# Mutating a nanobody against ribosomal protein bS20

The target is small ribosomal subunit protein bS20 from Cyanobacteriota.

Target sequence: MANNNSAKKRIQIAERNRIQNRTYKSAMRTLMKRCFEACGAYSEKPSEDAKKDIQNSMNDAFSKIDKAVKTGVLHRNTGANQKSRLTSVVKKTIEPVVK

Starting nanobody, numbered sequentially along the chain: DVQLVESGGGLVQAGGSLRLSCAASGFTFDNDYQYWGRQAPGKGREWVSGILEAIGVIAYASSVKGRFTISRDNAKNTLYLQMNNLKPEDTALYYCARFVANGPDGPLYWGQGTQVTVSS

Modelled complex:
Amino acid sequence: MANNNSAKKRIQIAERNRIQNRTYKSAMRTLMKRCFEACGAYSEKPSEDAKKDIQNSMNDAFSKIDKAVKTGVLHRNTGANQKSRLTSVVKKTIEPVVK
Amino acid sequence: DVQLVESGGGLVQAGGSLRLSCAASGFTFDNDYQYWGRQAPGKGREWVSGILEAIGVIAYASSVKGRFTISRDNAKNTLYLQMNNLKPEDTALYYCARFVANGPDGPLYWGQGTQVTVSS
């Protein structure tokens, strides 16, 4: 019975990619939640300290997204989408539409 | 030769703490992914926590978040898992694993595991 080395290699690569993606997705969910919570806190009690917490958490998330795109863990389009979603929430929190 | 050896397991009362170690030999830590998994009796393997070095992120399974802390010491080539507020559900064989960062063909290494038993 002949072994298919290409199929075995693809299975190993798929498993490693699955574990890497799980680690990234879990970490990003936590980073984004931290930023959303900082936004909630600012909305409840605006202050320069609360605004700085939003900026710090957003910068941390952006740094990890950029590294994930650079290393190929994340496609650049997905990374841009994640940044855009985070930016939209932050802007609505700090600079709400006045109409 | 490449080896991963876990230690620090044992019997502990619920609410207690343990610190697991995973010593590596035969290679140095690099741009690698390293993680802890566990296998409870009658269950499949469960991912517990990992460090994705290339990105600089650490993640935890929801069942252990806030109770377990992963860390590593590059000088000692050792990965750690600090486990606090242990529950009977945490009873399992705990093993460490890593991918060797030498391209898409790099093998998955894992150790034999260390038993953790949490009594109620």

All structures and binding effects here are predicted by computer, not measured in a lab.

## 1. I55F and P104G

Q: True or false: I55F and P104G together strengthen predicted binding.

A: False; it gets weaker. In the starting design, I55 in the binder's CDR2 loop rests against target K64, K67, A68 and V73, while the backbone of P104 in CDR3 hydrogen-bonds to target R16. The variant has no reliable pose. A bulky ring or a floppier loop could be responsible, but this pair cannot separate them.

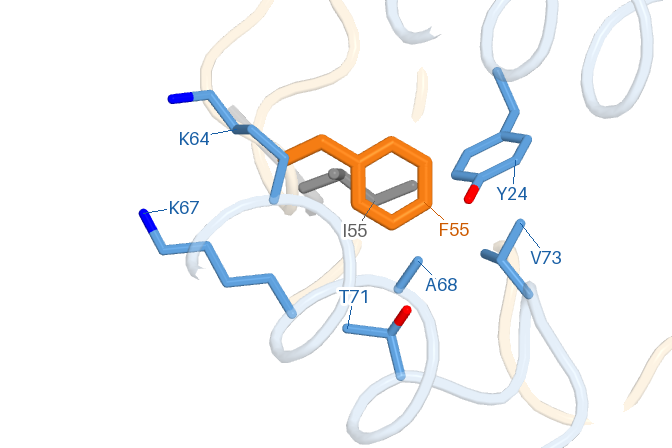
I55F, with the old side chain gray, the new one orange, and target residues including K64, K67, A68 and V73 blue. Throughout, dashed lines are the polar contacts of just the one model drawn; a bond that most other predictions lack is treated as absent in the text.

## 2. I55L

Q: Tighter or looser binding after I55L?

A: Looser, the prediction says. Leucine matches isoleucine in size and greasiness but branches farther from the backbone. The variant cannot be placed with confidence, so we can only infer that the patch around target A68 and V73 is sensitive to shape. I55 stays.

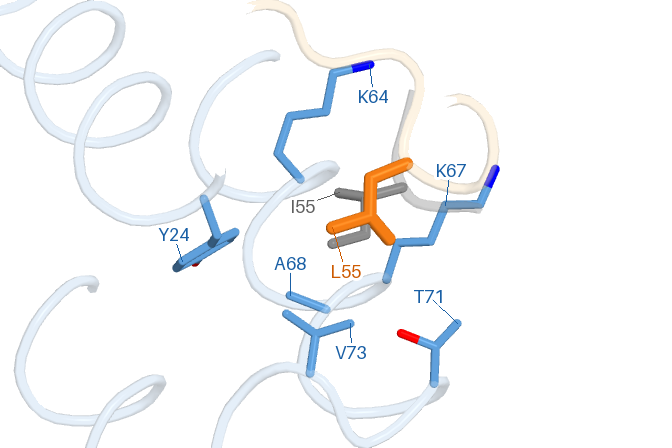
I55L among target Y24, K64, K67, A68, T71 and V73.

## 3. F99I

Q: Is F99I, in CDR3, harmful or helpful?

A: Harmful to computed binding, apparently. Binder F99 lies against target R16 and Q20, whose long side chains offer a surface for a flat ring. Isoleucine may cover that surface less well, though its position is uncertain. The mutation is dropped.

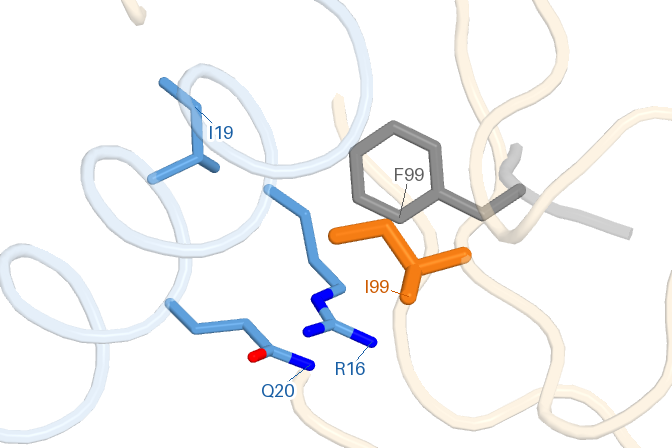
F99I beside target R16, I19 and Q20.

## 4. F99D

Q: Does F99D do anything to binding at all?

A: Yes, it is predicted to weaken it. Aspartate could in principle pair with target R16, but no trustworthy pose emerges. Losing the ring's nonpolar contact with R16 and Q20 plausibly costs more than a charge can repay. The starting design remains the best so far.

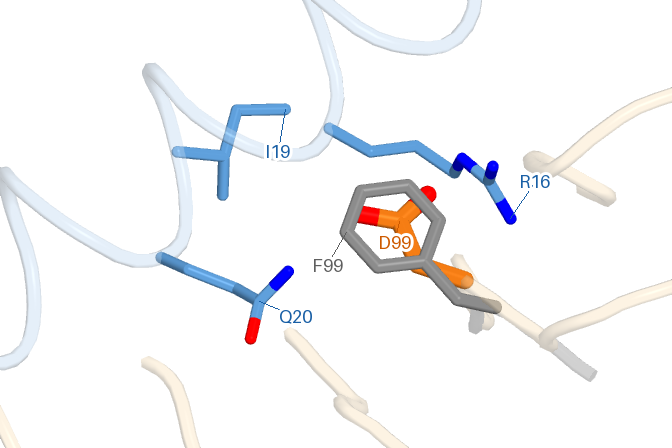
F99D laid onto the earlier design's pose, with target R16, I19 and Q20.

## 5. G106A

Q: True or false: G106A strengthens binding to the target.

A: True, modelled binding improves, making this the best design so far. This CDR3 residue's backbone hydrogen-bonds to target R16 both before and after, so the contacts do not explain the gain. Alanine is less flexible than glycine and may help hold the loop in shape.

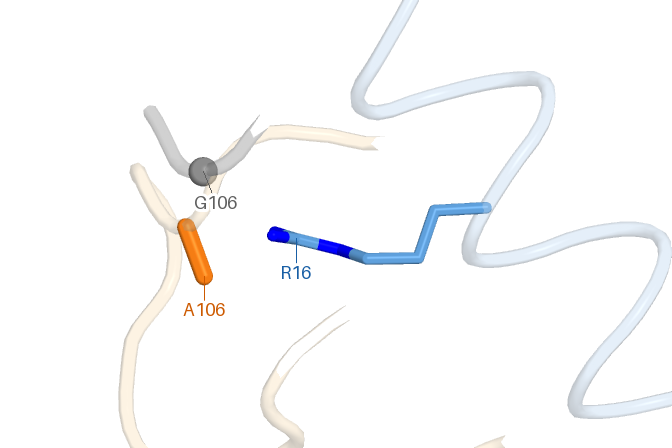
G106A next to target R16.

## 6. A54D

Q: Is binding expected to be tighter or looser after A54D?

A: Neither, really. Both alanine and aspartate at this CDR2 position only graze target K67 and T71. Elsewhere, binder Y33 gives up target I19 and T23 for V73, and binder L52 picks up target T23 and Y24. These shifts may cancel out, and the variant is set aside.

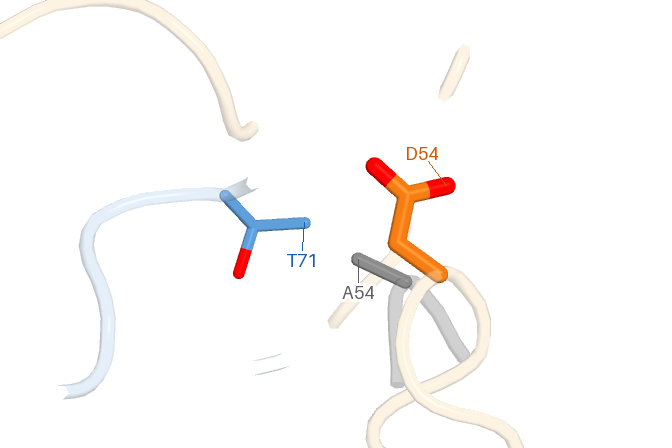
A54D near target T71.

## 7. I55L

Q: With G106A in place, is I55L harmful or helpful?

A: Very harmful, by the prediction. The fit of isoleucine against target K64, K67, A68 and V73 gives way to a complex with no dependable pose. The altered CDR3 evidently does not make up for leucine here, and I55 is retained.

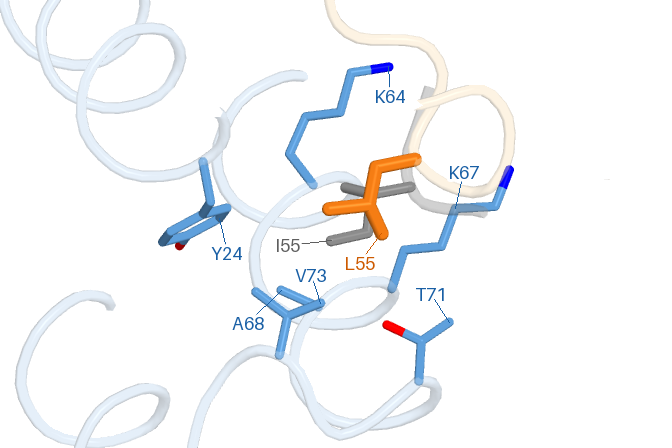
I55L and the surrounding target residues, including K64, K67, A68 and V73.

## 8. D105N

Q: Does D105N do anything to predicted binding?

A: Not really, it's neutral. Binder D105, in CDR3, forms a salt bridge with target K9. Asparagine still touches that lysine but loses the charge pairing, suggesting that the bridge adds little, as is common when water competes for the charges. D105 stays.

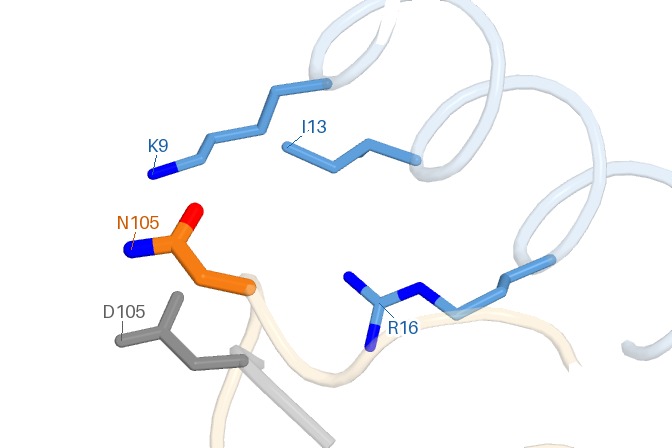
D105N with target K9, I13 and R16.

## 9. D105S

Q: True or false: D105S strengthens binding.

A: False; computed binding is essentially unchanged. Serine replaces the salt bridge to target K9 with a hydrogen bond. The position seems to accept several small polar side chains, charged or not, and the best design so far keeps its aspartate.

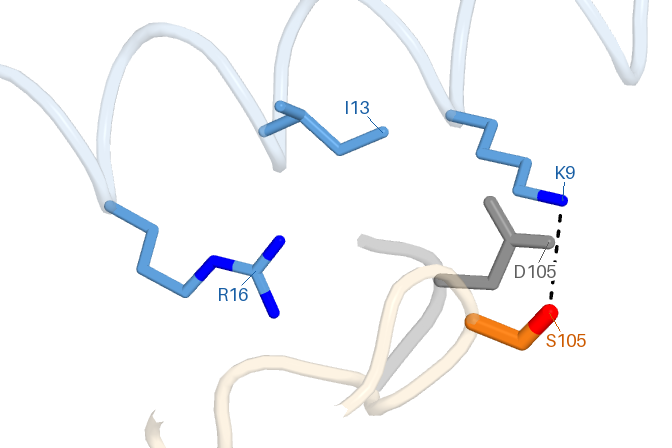
D105S with target K9, I13 and R16.

## 10. V57W

Q: Tighter or looser binding after V57W?

A: Far looser in the model. Binder V57, in CDR2, nestles against target A27 and K64. Tryptophan is probably too large for that space, although there is no reliable pose to confirm a clash. Valine is kept.

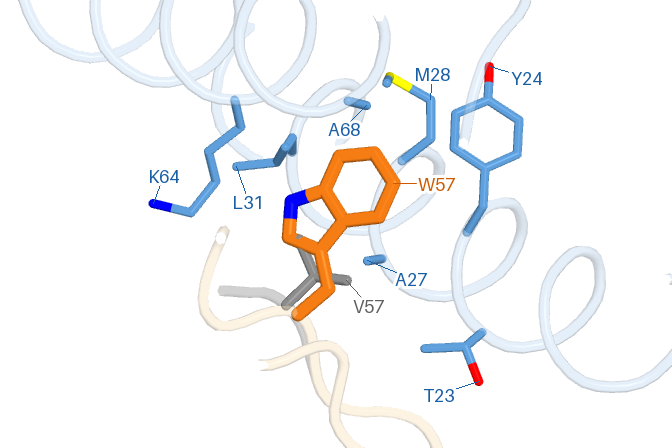
V57W among target residues including Y24, A27, M28, L31 and K64.

## 11. I55L and A101S

Q: Is combining I55L with A101S harmful or helpful?

A: Harmful to predicted binding, so neither is kept. Binder A101, in CDR3, only brushes target Q20, whereas I55 sits against the patch around target A68. The new contacts are uncertain. Leucine is the likelier culprit given its showing alone, but the serine's own effect is unknown.

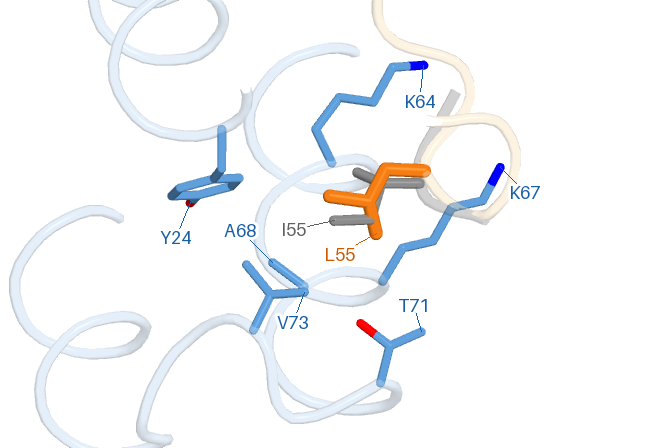
I55L near target Y24, K64, K67, A68, T71 and V73.

## 12. Y33V

Q: Does Y33V, in CDR1, do anything to binding at all?

A: Yes, it strengthens it in the model, and the mutation carries forward. Tyrosine touches target I19 and T23 and hydrogen-bonds to both, reaching I19 at its backbone. Valine merely skims target Q20.

However, binder L52 now settles against target T23 and Y24, and binder L108 against target R16. Removing the large ring may let other residues sit closer, which could outweigh the lost hydrogen bonds.

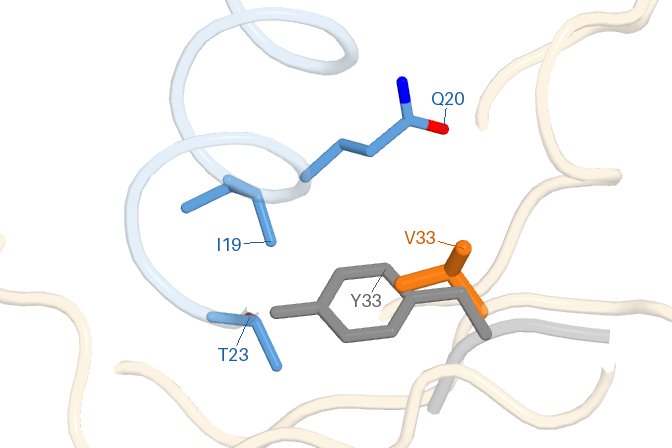
Y33V beside target I19, Q20 and T23.

## 13. A54D

Q: True or false: with Y33V in place, A54D strengthens binding.

A: True, predicted binding improves, and D54 joins the best design so far. Alanine hardly reaches target K67 and T71, while aspartate now rests against T71. Binder W47 loses its contact with target I19. The same mutation is neutral in variant 6, so its value seems to depend on residue 33, perhaps through how CDR2 is seated.

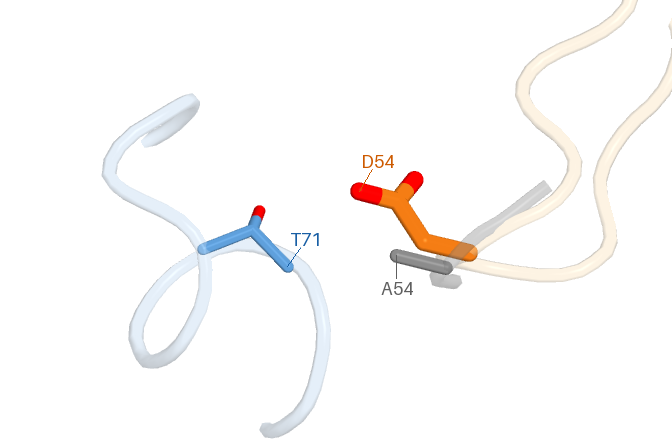
A54D alongside target T71.

## 14. Y35A and F99V

Q: Tighter or looser binding after Y35A plus F99V?

A: Tighter, as computed, and both are kept. In CDR1, residue 35 all but lets go of target I19. Residue 99 keeps target R16 but releases I19 and Q20.

In exchange, binder W110 reaches target I19, binder P107 meets target Q12, and binder L108 trades its packing against Q12 for a hydrogen bond between their backbones. Binder D54 loses target T71, and binder D105 its salt bridge to target K9. The smaller side chains may let CDR3 resettle, but neither mutation can be credited alone.

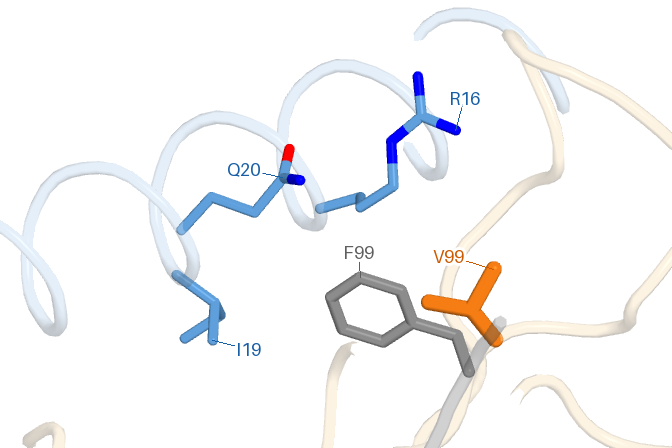
F99V with target R16, I19 and Q20.

## 15. L108Q

Q: Is L108Q, in CDR3, harmful or helpful?

A: Very harmful to modelled binding, so leucine stays. Binder L108 lies across target E15, R16 and I19 and bonds backbone to backbone with Q12. Glutamine hydrogen-bonds to the Q12 backbone but packs only against R16.

Binder A106 also loses its bond to target R16, and binder P107 leaves target Q12, although binder D54 regains target T71. A nonpolar side chain here appears to anchor the surrounding loop.

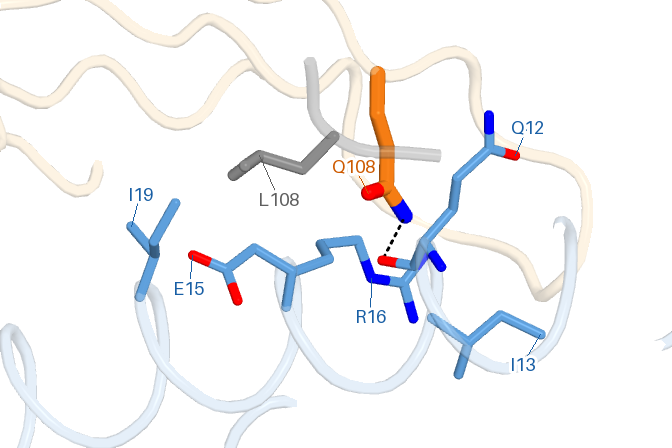
L108Q against target Q12, I13, E15, R16 and I19.

## 16. I55L and V99I

Q: Does pairing I55L with V99I do anything to binding?

A: Yes, it is predicted to weaken it greatly, and neither is kept. Binder L55 retains target K67 and A68, gains Y24 and makes a backbone hydrogen bond to K64, but stops packing against K64 and V73. Binder I99 adds target Q20.

Elsewhere, binder W110 gains target E15, but binder L52 loses target Q20, and target Q12 loses both its P107 contact and its backbone bond with L108. Earlier variants cast suspicion on I55L, though V99I may contribute.

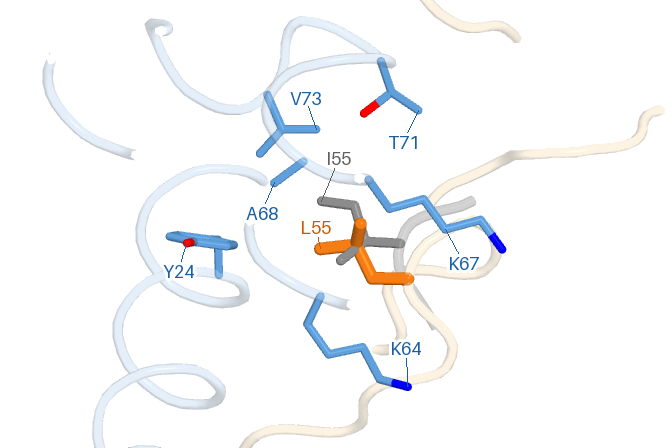
I55L framed by target Y24, K64, K67, A68, T71 and V73.

## The best design overall

Variant 14 comes out on top, carrying Y33V, Y35A, A54D, F99V and G106A. It is predicted to bind far better than the starting design, with a confidently modelled interface.

Final sequence: DVQLVESGGGLVQAGGSLRLSCAASGFTFDNDVQAWGRQAPGKGREWVSGILEDIGVIAYASSVKGRFTISRDNAKNTLYLQMNNLKPEDTALYYCARVVANGPDAPLYWGQGTQVTVSS

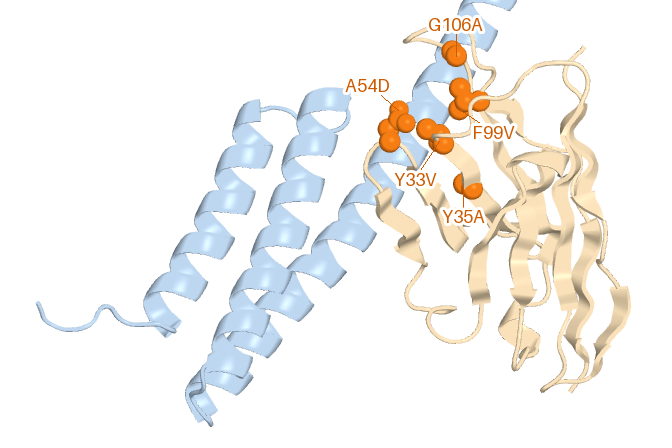
The final complex, with the target pale blue, the binder pale orange, and side chains that differ from the start as orange spheres.

## What bS20 wants from a binder

The predictions favor compact nonpolar side chains in CDR2: I55 against target K64, K67, A68 and V73, and V57 against target A27 and K64. Binder W47, L52 and A59 together cover the target helix from I19 to A27, with hydrogen bonds from W47, the Y60 backbone and K65 to target T23, S26 and T30, respectively. No variant tests these supporting positions.

In CDR3, they favor leucine at 108, lying across target E15, R16 and I19, and alanine over glycine at 106. The backbones of binder P104 and A106 hold target R16. Binder D105 ends up in a salt bridge with that arginine too, though asparagine and serine do about as well in an earlier design where it faces target K9.

Small side chains are favored at binder position 33 and, as a pair, at 35 and 99, while aspartate at 54 helps once V33 is present. The changes to avoid, by these predictions, are leucine at 55, tryptophan at 57, glutamine at 108, and isoleucine or aspartate at 99 in the starting design. Overall, this helical surface seems to reward a close fit more than extra bulk.